# Side-chain requirements of a nanobody against a DUF4440 protein

A loop phenylalanine, set among aromatic and aliphatic neighbours, marked the site studied on the target, a DUF4440 domain-containing protein from Phyllobacteriaceae. The binder was a 117-residue nanobody, numbered sequentially rather than by an antibody scheme. All structures and effects on binding came from computational prediction, not laboratory measurement.

Target sequence: MRKETMSGFSEFMKIREAAAEAFTRGKTGEVVALSTSQEPASFFGPDGNILRGAAGVRSAYDEGGSQFGAGGDSRFEIVHAAEGGDIAYWAGVQEAVVEIGGRRVAMSLRVTELFRRENGEWKLVHRHADALRTDE

Starting nanobody: EVQLVESGGGLVQPGGSLRLSCVGSGRTIRIYTVGWYRQAPGQEPEFLARIITIFGTEYADSVKGRFTISRDLAKSTVYLQMDYLKPEDTAVYYCNALNPKAKEDAWGQGTQVTVSS

Initially, the binder's CDR2 loop lay against target Phe68, Phe23 and Phe43, while CDR1 and CDR3 both met target Gln67.

## 1. Binder positions 31, 53 and 100

The variant combining p.Ile31Thr, p.Thr53Trp and p.Pro100Gly was predicted to bind about as well as the starting design, which was retained. Trp53 exchanged packing against target Gly64, Gln67 and Phe68 for packing and a hydrogen bond at target Ala60. This may have offset polar losses, including salt bridges to target Glu63 and Arg103.

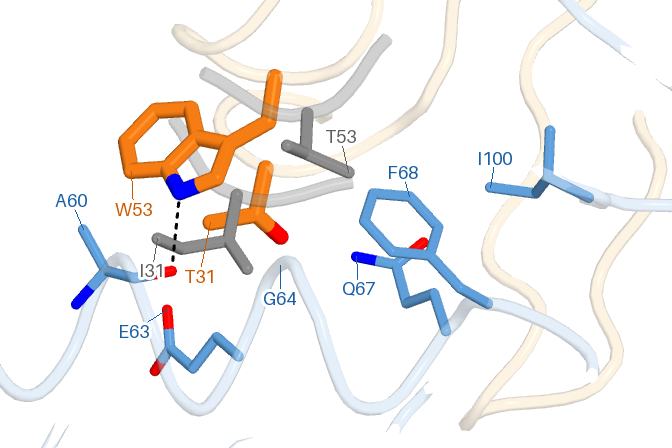
Edits p.Thr53Trp and p.Ile31Thr, with old side chains gray, new ones orange, and target residues including Ala60 and Glu63 blue. Only one of the repeated predictions is pictured each time, with dashes for its possible hydrogen bonds; the text counts only contacts that most of the models share.

## 2. Binder position 32

The computed outcome of p.Tyr32Ile was an essentially unchanged complex, and the edit was dropped. Isoleucine rested against target Gln67, which tyrosine had only grazed, without evident benefit.

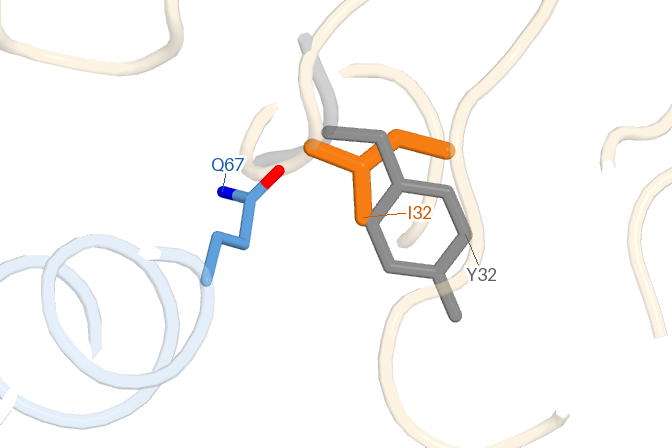
Edit p.Tyr32Ile beside target Gln67.

## 3. Binder position 56

The p.Gly56Asp variant was expected to bind less tightly than the best design so far. Glycine had scarcely reached target Pro46 and Met107; aspartate pressed against Met107, while binder Thr33 lost its contacts with target Gln67 and Ile100. A side chain here may have displaced the binder.

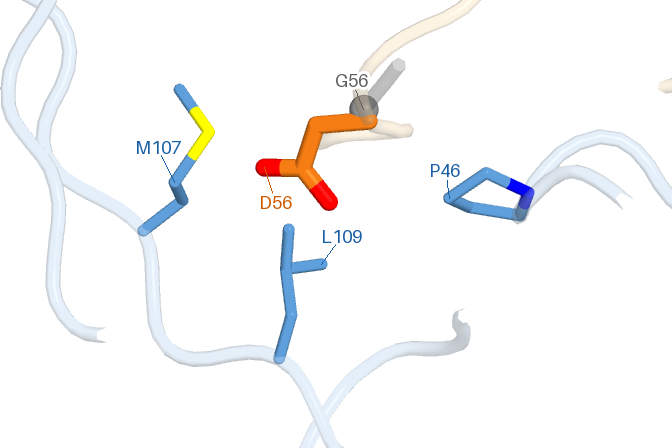
Edit p.Gly56Asp with target Pro46, Met107 and Leu109.

## 4. Binder position 55

As far as predicted binding went, p.Phe55Pro was severely detrimental. This CDR2 phenylalanine had contacted target Phe23, Phe43, Tyr61 and Phe68, whereas the proline variant could not be placed reliably. Proline probably both removed hydrophobic surface and distorted the loop.

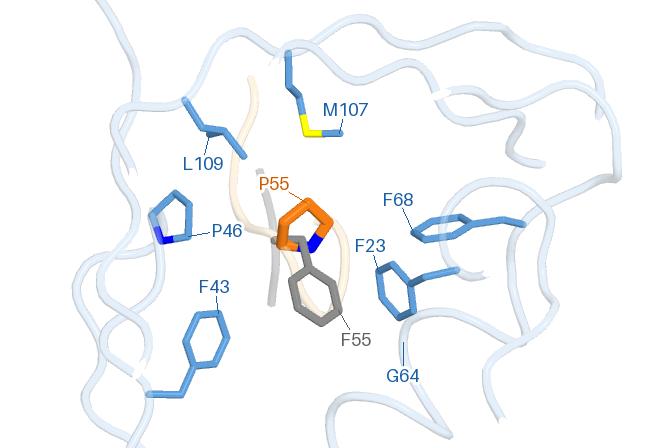
Edit p.Phe55Pro with target Phe23, Phe43 and Phe68.

## 5. Binder position 32

The p.Tyr32Trp variant kept roughly the same modelled affinity and was not adopted. Like tyrosine, the larger ring only brushed target Gln67, suggesting that it added little buried surface.

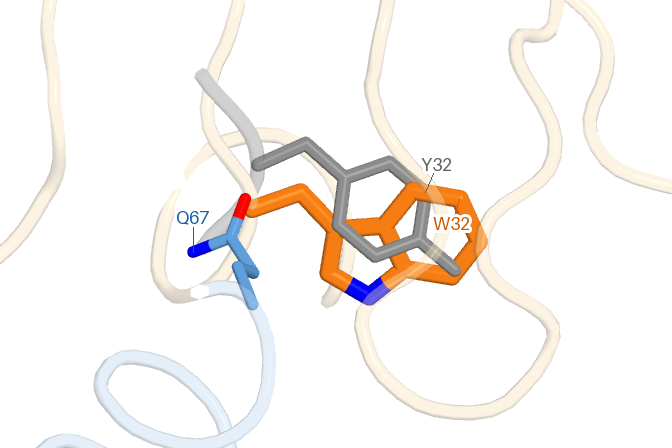
Edit p.Tyr32Trp beside target Gln67.

## 6. Binder positions 31, 55 and 100

With p.Ile31Ser, p.Phe55Ile and p.Pro100Ser, the nanobody was predicted to bind about the same, so the starting design stayed. Ile55 traded target Phe43 and Tyr61 for Val98 and Met107, and Ser100 hydrogen-bonded to the backbone of target Gln67 and Gly101. Binder Glu58, however, lost its salt bridge to target Arg103. Gains and losses may have cancelled in this round.

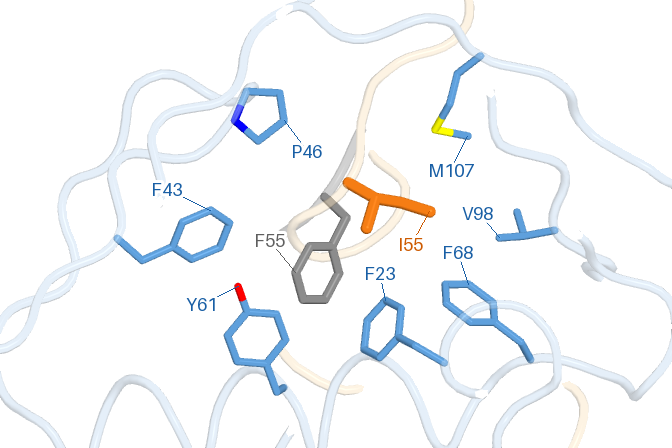
Edit p.Phe55Ile among target Phe23, Phe68, Val98 and Met107.

## 7. Binder positions 32, 55 and 56

Together, p.Tyr32Val, p.Phe55Leu and p.Gly56Val destabilized the modelled complex. Val32 made no lasting contact, Leu55 lost target Tyr61 and Phe68, and Val56 lodged against target Phe68 and Met107. Binder Thr33 lost its hydrogen bonds to target Gln67, as in round 3, which cast suspicion on replacing Gly56 without isolating it.

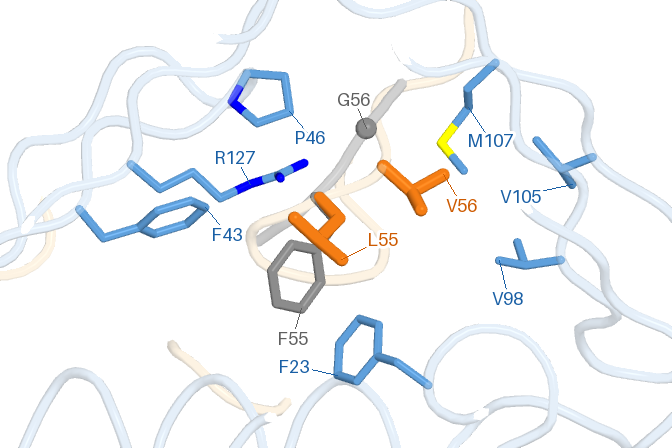
Edits p.Phe55Leu and p.Gly56Val near target Phe23, Phe43 and Met107.

## 8. Binder positions 52, 53 and 100

The variant carrying p.Ile52Val, p.Thr53Arg and p.Pro100Leu was expected to bind far less tightly than the best design so far. Val52 retained target Phe68 but left Val105, and Arg53 formed a salt bridge with target Glu63. Target Gln67 lost packing from binder positions 53 and 100 and a hydrogen bond from Thr33. These losses may have outweighed the new charge pair, though no single edit could be blamed.

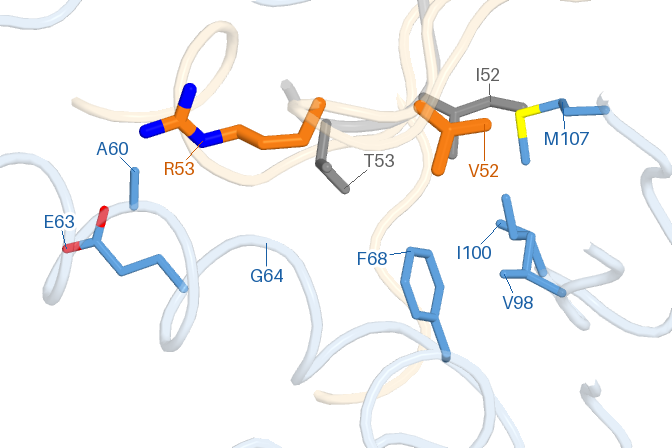
Edits p.Ile52Val and p.Thr53Arg near target Glu63, Phe68 and Ile100.

## 9. Binder position 51

For predicted binding, p.Ile51Asn was neutral and was set aside. Both side chains merely skimmed target Asp47. Polar contacts with target Gln67 and Arg103 disappeared elsewhere, so the contacts did not fully explain this tolerance.

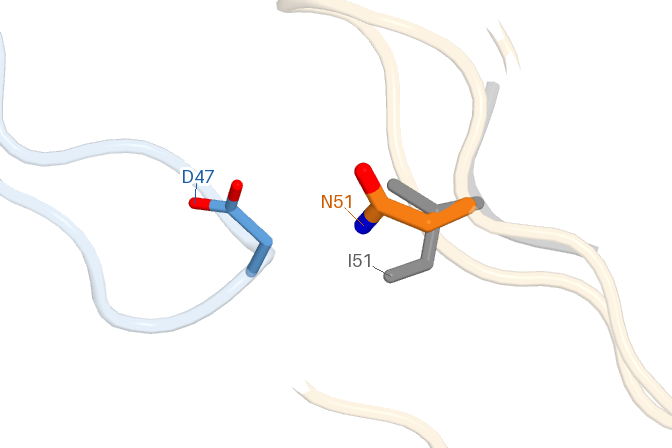
Edit p.Ile51Asn beside target Asp47.

## 10. Binder position 54

The p.Ile54Val variant roughly matched the computed affinity of the best design so far, without replacing it. Valine preserved contact with target Phe43 and Ala60 and added Phe23 and Gly64, so a smaller branched hydrophobe apparently sufficed.

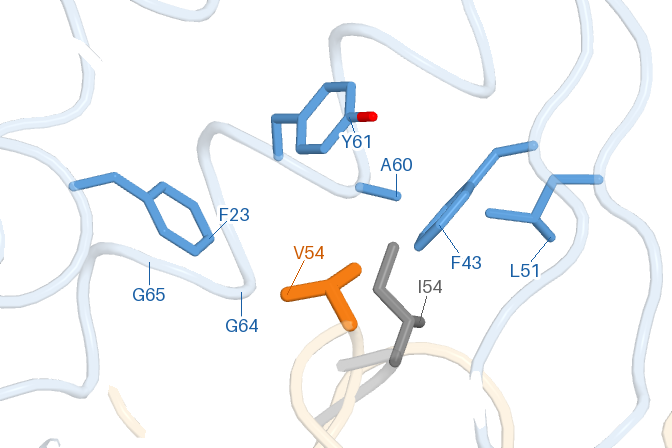
Edit p.Ile54Val among target Phe23, Phe43, Ala60 and Gly64.

## 11. Binder position 98

The p.Leu98Ile variant was predicted to bind much as before and was not retained. Leucine in CDR3 had leaned on target Ile100 and Gly101; isoleucine met them only lightly, implying that close packing there contributed little.

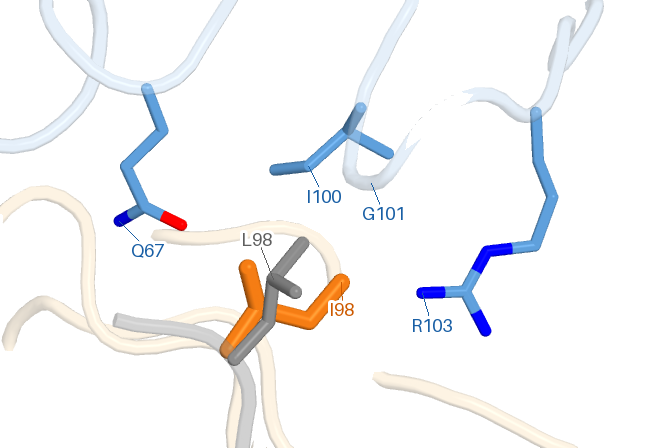
Edit p.Leu98Ile with target Gln67, Ile100, Gly101 and Arg103.

## 12. Binder position 32

The edit p.Tyr32Phe left the computed stability of the complex about the same and was dropped. Phenylalanine lacked even tyrosine's glancing contact with target Gln67, again suggesting a peripheral position.

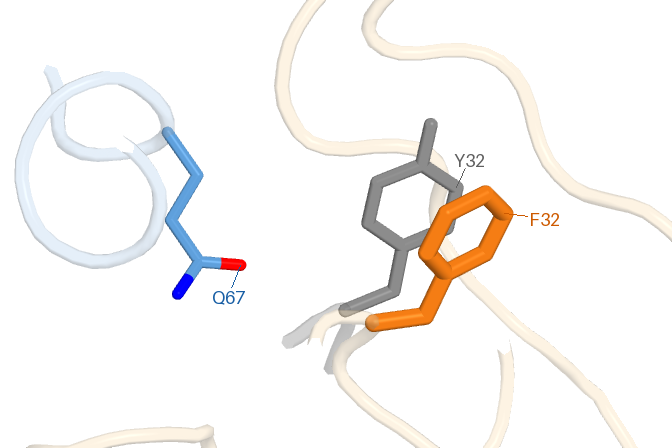
Edit p.Tyr32Phe beside target Gln67.

## 13. Binder position 55

The p.Phe55Ile variant was expected to bind more tightly, and it became the best design so far. Isoleucine kept target Phe68 and exchanged Phe23, Phe43 and Tyr61 for Val98 and Met107. Its compact, β-branched shape may have suited this more aliphatic side of the patch. In round 6, the accompanying edits had perhaps masked the benefit.

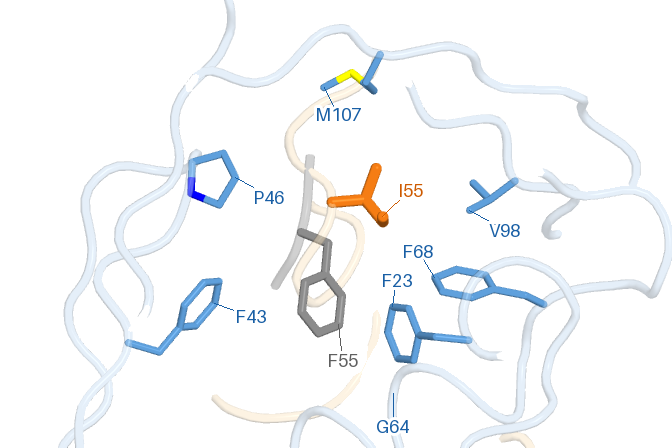
Edit p.Phe55Ile with target Phe43, Phe68, Val98 and Met107.

## 14. Binder position 50

In terms of predicted binding, p.Arg50Met was beneficial and was carried forward. The CDR2 arginine had held a positive charge near target Arg103, whereas uncharged methionine packed against that residue. Relief of repulsion was a plausible explanation in this background.

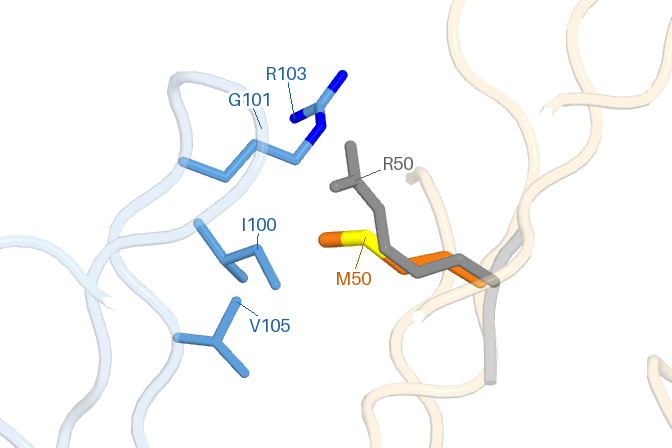
Edit p.Arg50Met near target Ile100, Arg103 and Val105.

## 15. Binder positions 31, 58 and 100

The variant adding p.Ile31Thr, p.Glu58Asp and p.Pro100Gly gained modelled affinity, and all three edits were kept. Thr31 hydrogen-bonded to target Glu63, where isoleucine had only packed. Asp58 formed a salt bridge to target Arg103 that Glu58 by then lacked. Gly100 replaced proline's packing with a backbone hydrogen bond to target Ser66, and binder Asn99 also bonded to target Glu63. Better polar pairing probably helped, but individual contributions were not separated.

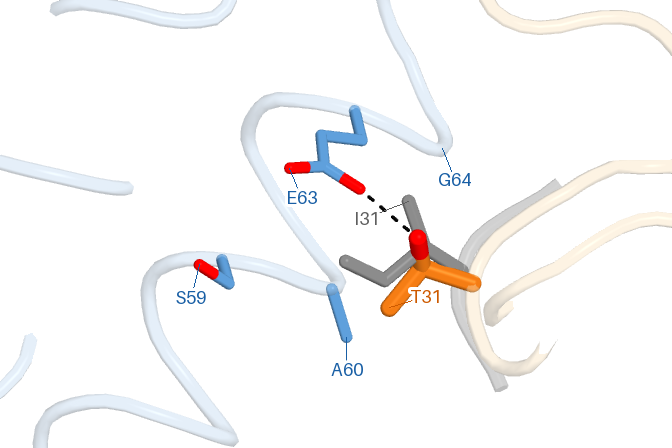
Edit p.Ile31Thr beside target Ser59, Ala60 and Glu63.

## 16. Binder position 31

The predicted outcome of p.Thr31Pro was a greatly destabilized complex. Target Glu63 lost its hydrogen bonds from binder residues 31 and 99, and binder Ile55 left target Val98, although new backbone bonds reached target Gln67. Since isoleucine had been tolerated here without a hydroxyl, proline's backbone constraint probably added to the damage.

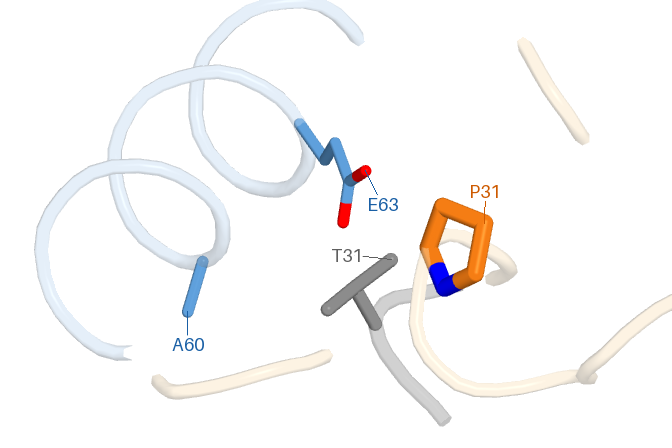
Edit p.Thr31Pro beside target Ala60 and Glu63.

## 17. Binder positions 54, 55 and 98

The combination of p.Ile54Leu, p.Ile55Thr and p.Leu98Tyr was expected to bind less tightly than the best design so far. Each position surrendered a hydrophobic partner: target Phe23, Val98 and Ile100, respectively. Poorer nonpolar packing was the likely cause, though it could not be assigned to one edit.

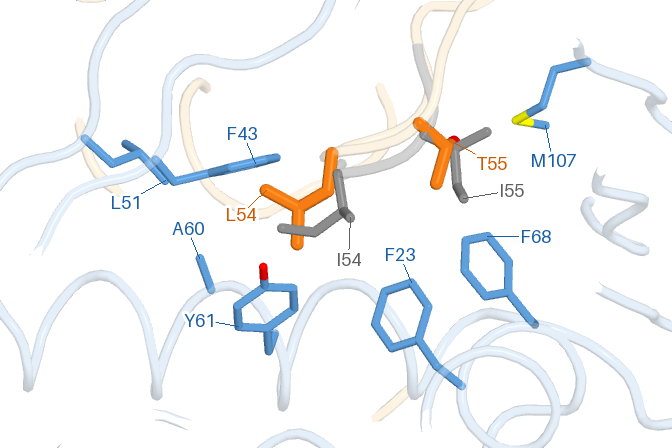
Edits p.Ile54Leu and p.Ile55Thr among target Phe23, Phe43, Phe68 and Met107.

## 18. Binder position 50

As far as computed binding went, the reversion p.Met50Arg was neutral, and methionine stayed. Met50 by now only grazed target Ile100 and Arg103; arginine lay against target Ile100 and hydrogen-bonded to its backbone. The penalty inferred in round 14 thus seemed context-dependent, perhaps because binder Asp58 now balanced the nearby positive charge.

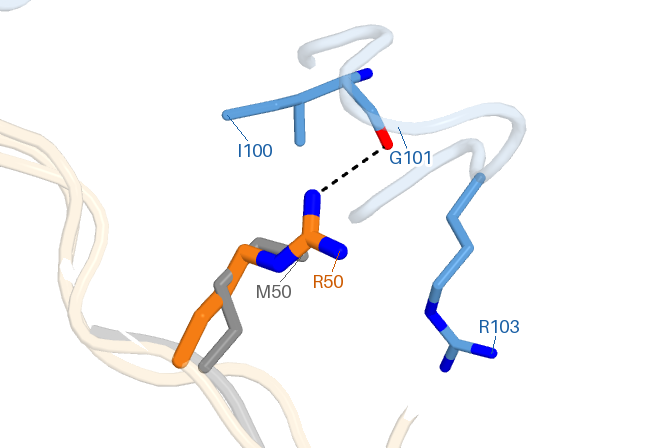
Edit p.Met50Arg near target Ile100, Gly101 and Arg103.

## The resulting design and the target's preferences

The best design overall came from round 15 and carried p.Ile31Thr, p.Arg50Met, p.Phe55Ile, p.Glu58Asp and p.Pro100Gly. It was predicted to bind far better than the starting nanobody, with a confidently modelled interface.

Final nanobody: EVQLVESGGGLVQPGGSLRLSCVGSGRTIRTYTVGWYRQAPGQEPEFLAMIITIIGTDYADSVKGRFTISRDLAKSTVYLQMDYLKPEDTAVYYCNALNGKAKEDAWGQGTQVTVSS

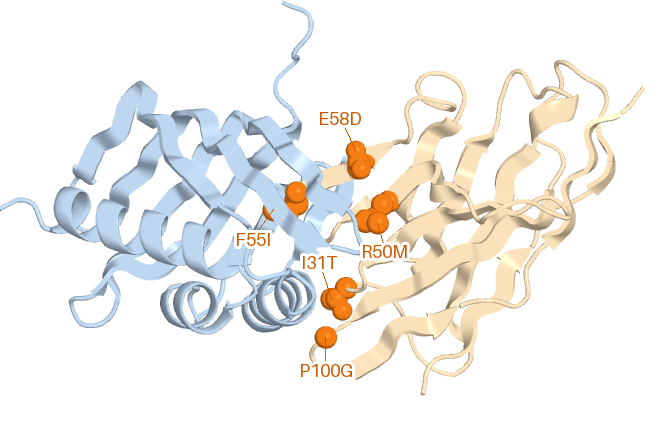
The final complex, with the target pale blue, the binder pale orange and side chains differing from the start as orange spheres.

The predictions favored a core of branched aliphatic side chains in CDR2. Binder Ile52 and Ile55 shared target Phe68, with Ile55 extending to target Val98 and Met107. Binder Ile54, where valine had also served, covered target Phe23, Phe43 and Tyr61.

Around this core, they favored, as a group, a small hydrogen-bond donor at binder position 31 for target Glu63, aspartate at 58 for target Arg103, and glycine at 100 beside target Ser66. Binder Asn99 and Lys101 added polar links to target Glu63 and Asp62, respectively. Uncharged methionine suited binder position 50, although its advantage depended on the surrounding sequence.

Edits at binder positions 32 and 51 made little difference on their own. The predictions disfavored replacing Gly56, and also the combinations containing arginine at 53 or leucine or threonine at 55. Among single edits, they weighed most heavily against proline at 31 or 55.